Nanobody Variants Against a YCII-Related Domain Protein

The target is a YCII-related domain-containing protein from a Chloroflexota bacterium, and the sequence used may be one domain of it. The binder is a nanobody, a single antibody domain that makes contact mostly through three loops, CDR1, CDR2 and CDR3. No laboratory measurement stands behind this account: the structures are computed, and each effect is called from a structure prediction model's own score for the interface.

Target sequence: MLFMITQVHTPETCPKDEGGADTLIDKNAQGLTVKGRWGAWPQHIIWYLVEVNSPDAIQKFLDPGMSRCTSTVTPVAESPIKR
Starting nanobody sequence: QVQLVESGGGLVQAGGSLRLSCAVSGRTSSIIFVGWFRQAPGKEREFVAGIISADESTYVADSAKGRFTISRDNAKNSVYLQMDSLKPEDTALYYCAALAFEVSGGSTNSYVRMYWGQGTQVTVSS

Predicted structure:
Amino acid sequence: MLFMITQVHTPETCPKDEGGADTLIDKNAQGLTVKGRWGAWPQHIIWYLVEVNSPDAIQKFLDPGMSRCTSTVTPVAESPIKR
Amino acid sequence: QVQLVESGGGLVQAGGSLRLSCAVSGRTSSIIFVGWFRQAPGKEREFVAGIISADESTYVADSAKGRFTISRDNAKNSVYLQMDSLKPEDTALYYCAALAFEVSGGSTNSYVRMYWGQGTQVTVSS
């Protein structure tokens, strides 16, 4: 299963001086593989493309950031638009 | 905020069939994913099958492909697991589960949470 995860924090909750974006996720969540990560520093937005074998891993992945950011979990496909 | 109630478990002979049902209630519009997990004695809980709410795409774990079919009846807010060609290794406690957004303090999608049913036992005898 493929998902796009969006994490949005504020300037006040920004992890920049506290260990960076990695403090907002559990990198050891079993059943989830990060396929890519993107950041928009001025907007305080982080995107993760994740491949998930077990959906409960999504909650584990996001638990560390639960109090510091808003998360959106969107199911995605590799070819959503066809000609 | 999401409630899940399983039914349909029982004892069945190998090669037999069983249909599990899950009644879903509460904030059903917040559900991203709904499906089934199982836990055999001495083993970790594992994903079995599920449905993505947004597009109704279905997923079945490799151990169950070709034998188990997941379906949904939106009018009844129910999810079904049809289990065919059952094997003794399918013996487990089967949980209905949902991944859903939890809204708190006027913020949407503040975090996601797994909701779990109490489980229904499936026992496959040889």

Residues are numbered sequentially along each chain, not by an antibody scheme. The target site combines strand residues (M1, F3 and T70 to V73, with P75), helix residues (P55, D56, I58, Q59, L62, M66) and the loop S67 to C69. It is largely greasy, with polar groups and exposed backbone between. In the starting model, binder I32 and F33 in CDR1 lie against V73 and against M1 and P55. In CDR2, I52 meets F3 and P75, while Y59 covers M1. In CDR3, L99 sits on I58, F101 on T72 and V73, Y111 on M66, and M114 on D56 and Q59. Framework residues F37 and F47 add contacts around P55.

1. The first variant, L99Q+S110Q, edits two CDR3 positions. Predicted binding is far weaker, and the best design so far remains the start. L99 rests on target I58, and S110 lightly touches the stretch from M66 to S71. The model no longer places the variant confidently, so its new contacts cannot be read. Polar glutamine probably suits greasy I58 poorly, but the edits are not separated.

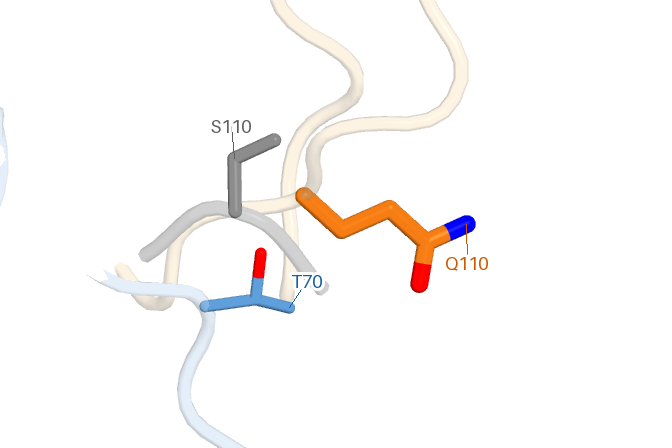
S110Q near target T70, with the variant laid onto the earlier design's pose; the old side chain is gray, the new one orange and the target blue. The close-ups each come from a single predicted structure, whose polar contacts are dashed; the text counts only contacts that most of the models share.

2. F33Y+L99V changes one residue in CDR1 and one in CDR3. The pair is predicted to be strongly deleterious, and the best design so far is kept. F33 covers target M1 and P55, and L99 covers I58. Again no reliable placement emerges. Tyrosine brings a polar hydroxyl to a greasy spot and valine is smaller than leucine; either could contribute.

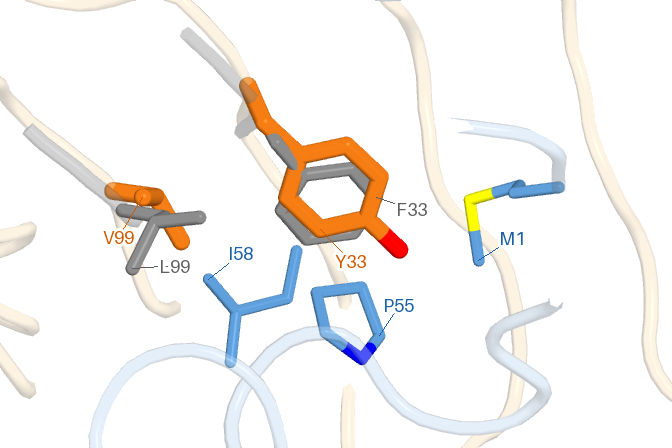
F33Y and L99V near target M1, P55 and I58, with the variant laid onto the earlier design's pose.

3. S107N+S110D stays within CDR3. It is predicted to be roughly neutral, so the best design so far does not change. Residue 107 has no steady target contact before or after. D110 forms a backbone-to-backbone hydrogen bond with target S71, and I32 also reaches P75. These gains bring no clear predicted benefit, and the contacts don't explain why.

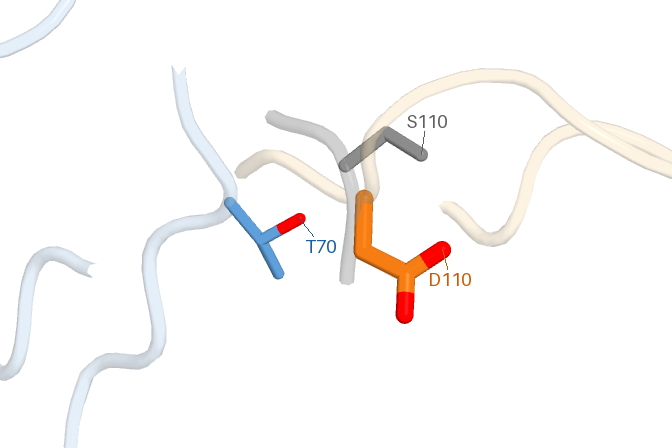
S110D near target T70.

4. I52P+Y111F pairs a CDR2 edit with a CDR3 edit. Predicted binding is weaker, and the variant is not carried forward. I52 touches target F3 and P75; P52 keeps only P75. F111 still sits on M66, as Y111 does, while I32 gains P75. The smaller greasy contact at position 52 is a plausible reason, though loss of the Y111 hydroxyl cannot be excluded.

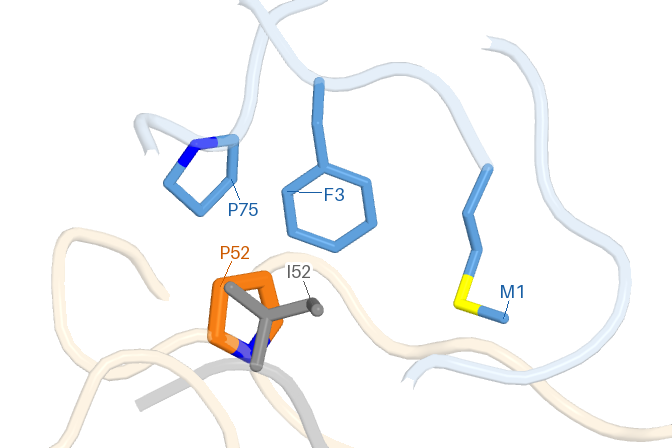
I52P near target M1, F3 and P75.

5. F33Y+V112L joins CDR1 and CDR3 again. This variant is predicted to destabilize the complex strongly, leaving the best design so far in place. F33 covers target M1 and P55, while V112 lightly touches I58, Q59, L62 and V73. No trustworthy arrangement is predicted for the variant. The added hydroxyl at 33 or the larger side chain at 112 may be at fault.

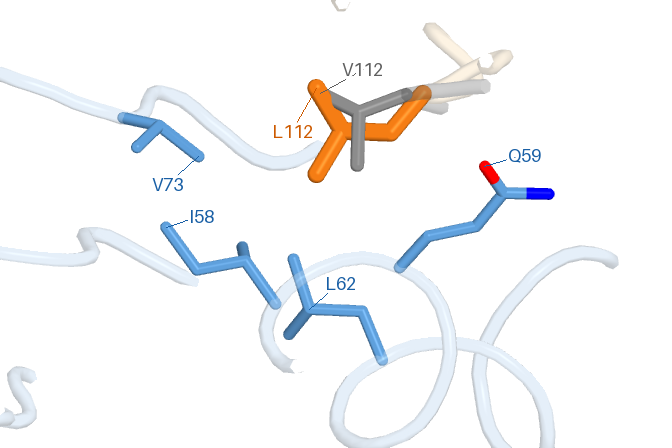
V112L near target I58, Q59, L62 and V73, with the variant laid onto the earlier design's pose.

6. A54G+Y59F makes two modest CDR2 changes. The predicted effect is close to nil, and the best design so far stands. A54 brushes target P75 and G54 loses that touch, while F59 keeps the contact with M1 and I32 gains one with P75. Since F59 still offers an aromatic ring to M1, the hydroxyl of Y59 seems to matter little.

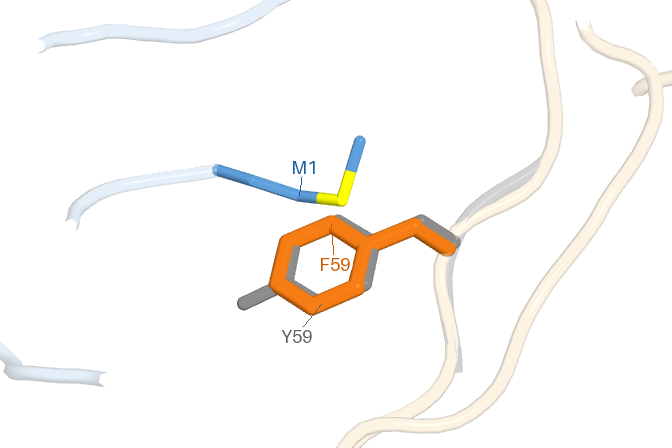
Y59F near target M1.

7. F101Y+V103T edits two CDR3 residues. Predicted binding is stronger, and this variant becomes the best design so far. F101 packs against target T72 and V73. Y101 keeps T72, and its side chain hydrogen-bonds to the backbone of V73. Residue 103 makes no steady contact either way. The new polar contact at 101 is the likelier source of the gain, though the edits are not tested apart.

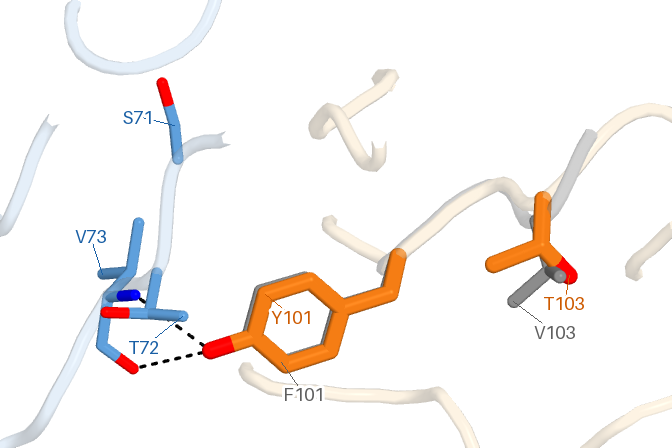
F101Y and V103T near target S71, T72 and V73.

8. Y59E+Y101W alters CDR2 and the newly introduced tyrosine. It is predicted to be severely deleterious, and the best design so far is retained. E59 still touches target M1, but W101 has no steady contact, losing both T72 and the hydrogen bond to V73. I52 also loses F3. The bulk of tryptophan may not fit here, and a charge beside greasy M1 may add to the harm.

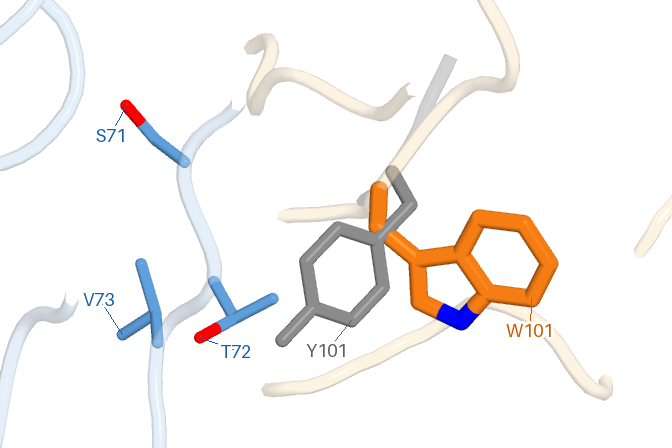
Y101W near target S71, T72 and V73.

9. L99M+S110N returns to two CDR3 positions. The variant is predicted to destabilize the complex, and it is set aside. M99 keeps target I58 and adds P55. N110 keeps the backbone bond with S71 and gains both packing and a backbone hydrogen bond at T70. V112 gains L62, but F33 loses M1. More contacts accompany a worse prediction, and only the loss at M1 hints at why.

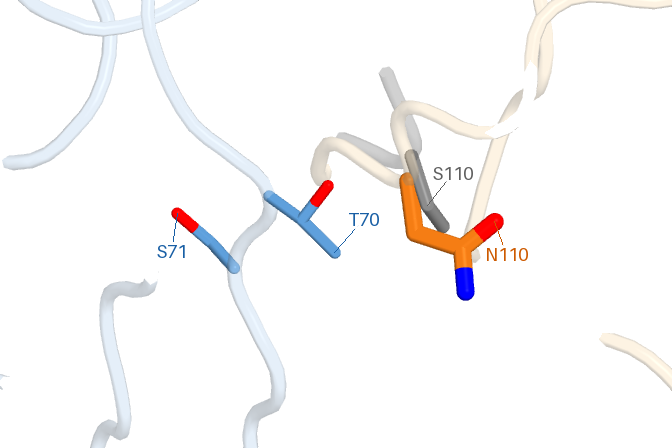
S110N near target T70 and S71.

10. S110Q+V112F places two larger side chains in CDR3. Predicted binding is much weaker, and the best design so far holds. S110 has a backbone bond with target S71, and V112 lightly touches I58, Q59, L62 and V73. The model gives no dependable pose for the variant. Crowding from the added size is a reasonable guess, but the two edits share the blame.

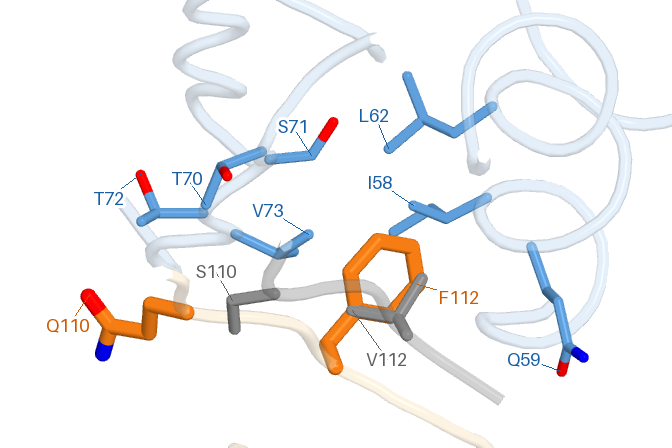
V112F and S110Q near target I58, Q59, L62 and T70 to V73.

11. F33I+S110T combines a CDR1 edit with one in CDR3. It is predicted to be beneficial and becomes the best design so far. F33 covers target M1 and P55; I33 covers F3 and P55. T110 keeps the backbone bond with S71 and adds a backbone hydrogen bond to T70. F37 gains P55, and V112 gains I58 and L62. Greasy isoleucine suits its surroundings, but credit belongs to the pair.

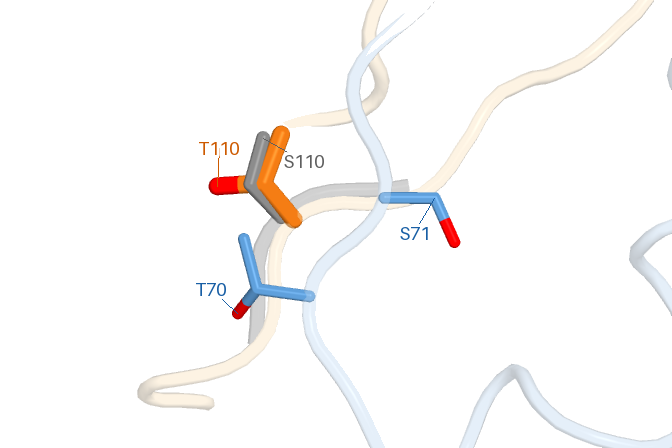
S110T near target T70 and S71.

12. N109F+R113K also lies in CDR3. The variant is predicted to stabilize the complex further, and it replaces the best design so far. The N109 side chain hydrogen-bonds to the backbone of target S67 and packs on C69. F109 gives up that bond but spreads over T10, T13, S67, R68 and C69. Residue 113 only grazes Q59 before and after, so the broad aromatic contact is the likelier cause.

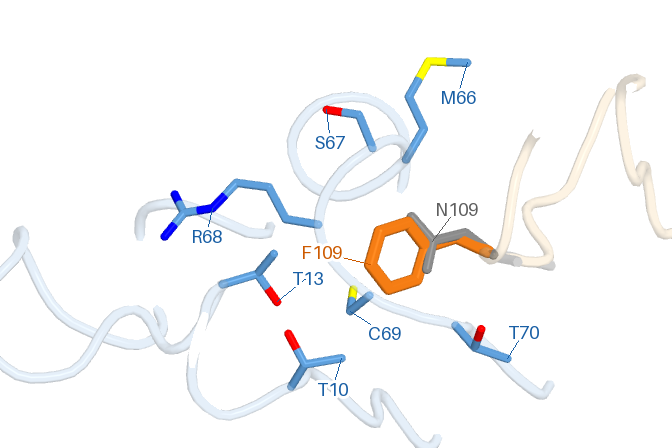
N109F near target T10, T13 and M66 to T70.

13. D55W+Y101F edits CDR2 and CDR3. Predicted binding is weaker, so the best design so far is unchanged. D55 barely meets target P75, while W55 packs on P75, V76 and A77. F101 covers T72 and V73 but lacks the hydroxyl that bonded to the V73 backbone. F109 trades T13 for T70. Losing that hydrogen bond may outweigh the tryptophan's added surface.

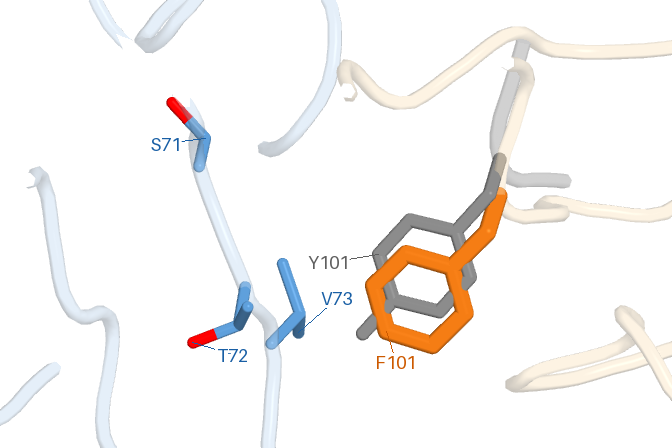
Y101F near target S71, T72 and V73.

14. L99T+M114Y changes both ends of the CDR3 contact. It is predicted to be highly deleterious, and the best design so far survives. T99 leaves target I58 and only grazes P55. Y114 keeps D56, Q59 and the backbone hydrogen bond to Q59, and adds P55. I52 loses M1 and V112 loses I58. The smaller, more polar threonine probably weakens the greasy contact, though M114Y may contribute.

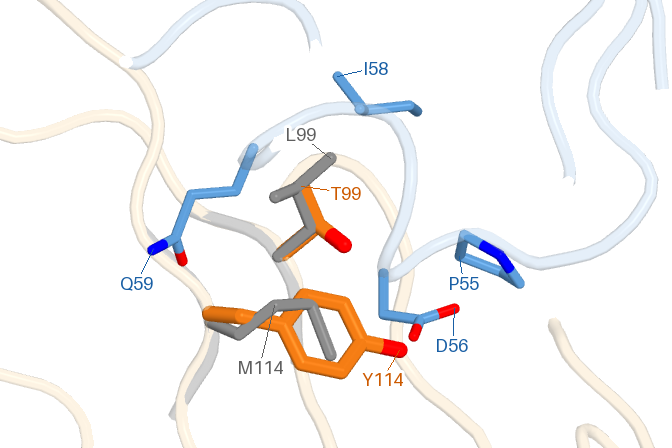
M114Y and L99T near target P55, D56, I58 and Q59.

15. Y59S+T110R touches CDR2 and CDR3. The model calls it about neutral, and the best design so far is kept. S59 still contacts target M1. R110 keeps the backbone bonds to T70 and S71, and its side chain adds hydrogen bonds to the S71 backbone and to T72. One edit may offset the other, but the contacts cannot settle that.

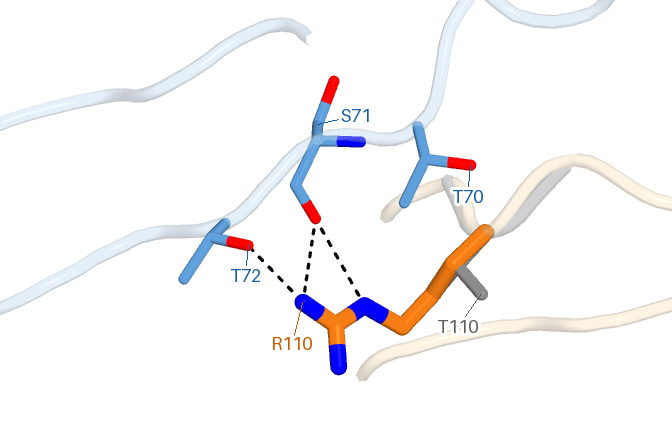
T110R near target T70, S71 and T72.

16. L99F+Y111E makes two CDR3 changes. This variant is predicted to be deleterious, and it is not adopted. F99 keeps target I58 and reaches P55, Q59 and V73. E111 stays on M66, and its side chain bonds to the S67 backbone. Elsewhere, I52 loses M1, A54 loses P75 and F109 loses T13. The larger ring at 99 may disturb its neighbors, though E111 could do the same.

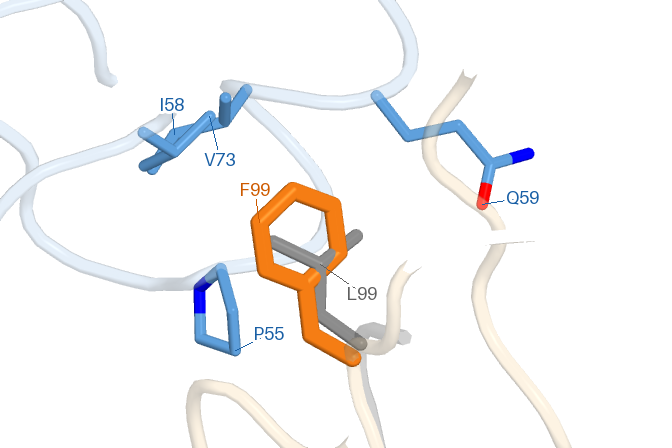
L99F near target P55, I58, Q59 and V73.

The best design overall is the variant from trial 12, which carries F33I, F101Y, V103T, N109F, S110T and R113K. Its predicted binding is far stronger than that of the start.

Final nanobody sequence: QVQLVESGGGLVQAGGSLRLSCAVSGRTSSIIIVGWFRQAPGKEREFVAGIISADESTYVADSAKGRFTISRDNAKNSVYLQMDSLKPEDTALYYCAALAYETSGGSTFTYVKMYWGQGTQVTVSS

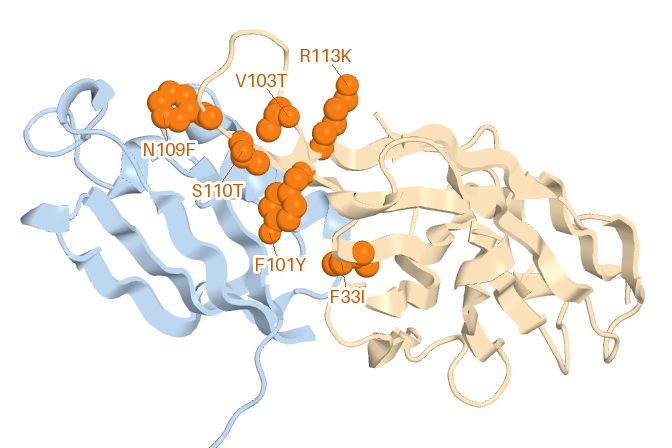
The whole final complex, with the target in pale blue, the binder in pale orange and the side chains that differ from the start as orange spheres.

What this target wants, as far as the predictions go, is a greasy surface with a few well-placed polar contacts. At 99, leucine on target I58 is favored: Q, V, M, T and F all appear in weaker variants, even when contacts increase, though each had a partner edit. At 101, tyrosine is favored because it covers T72 and its side chain bonds to the V73 backbone; W and F both accompany losses.

Position 109 favors a broad aromatic side chain over the T10, T13 and S67 to C69 patch. Position 33 favors greasy isoleucine near F3 and P55, while tyrosine there appears twice in strongly weakened variants. At 110, threonine belongs to the best design, D and R look tolerable, and Q is best avoided; the backbone bonds near T70 and S71 seem worth keeping. Valine at 112 is the safer choice, since L and F both coincide with lost poses. Isoleucine at 52 and tyrosine at 111 also look worth keeping, on thinner evidence.

Position 59 is more forgiving: F and S appear in neutral variants, though E appears in a poor one. The broader caution is that extra contacts alone do not predict a better design. Because every variant carried two edits, these preferences are best tested one change at a time.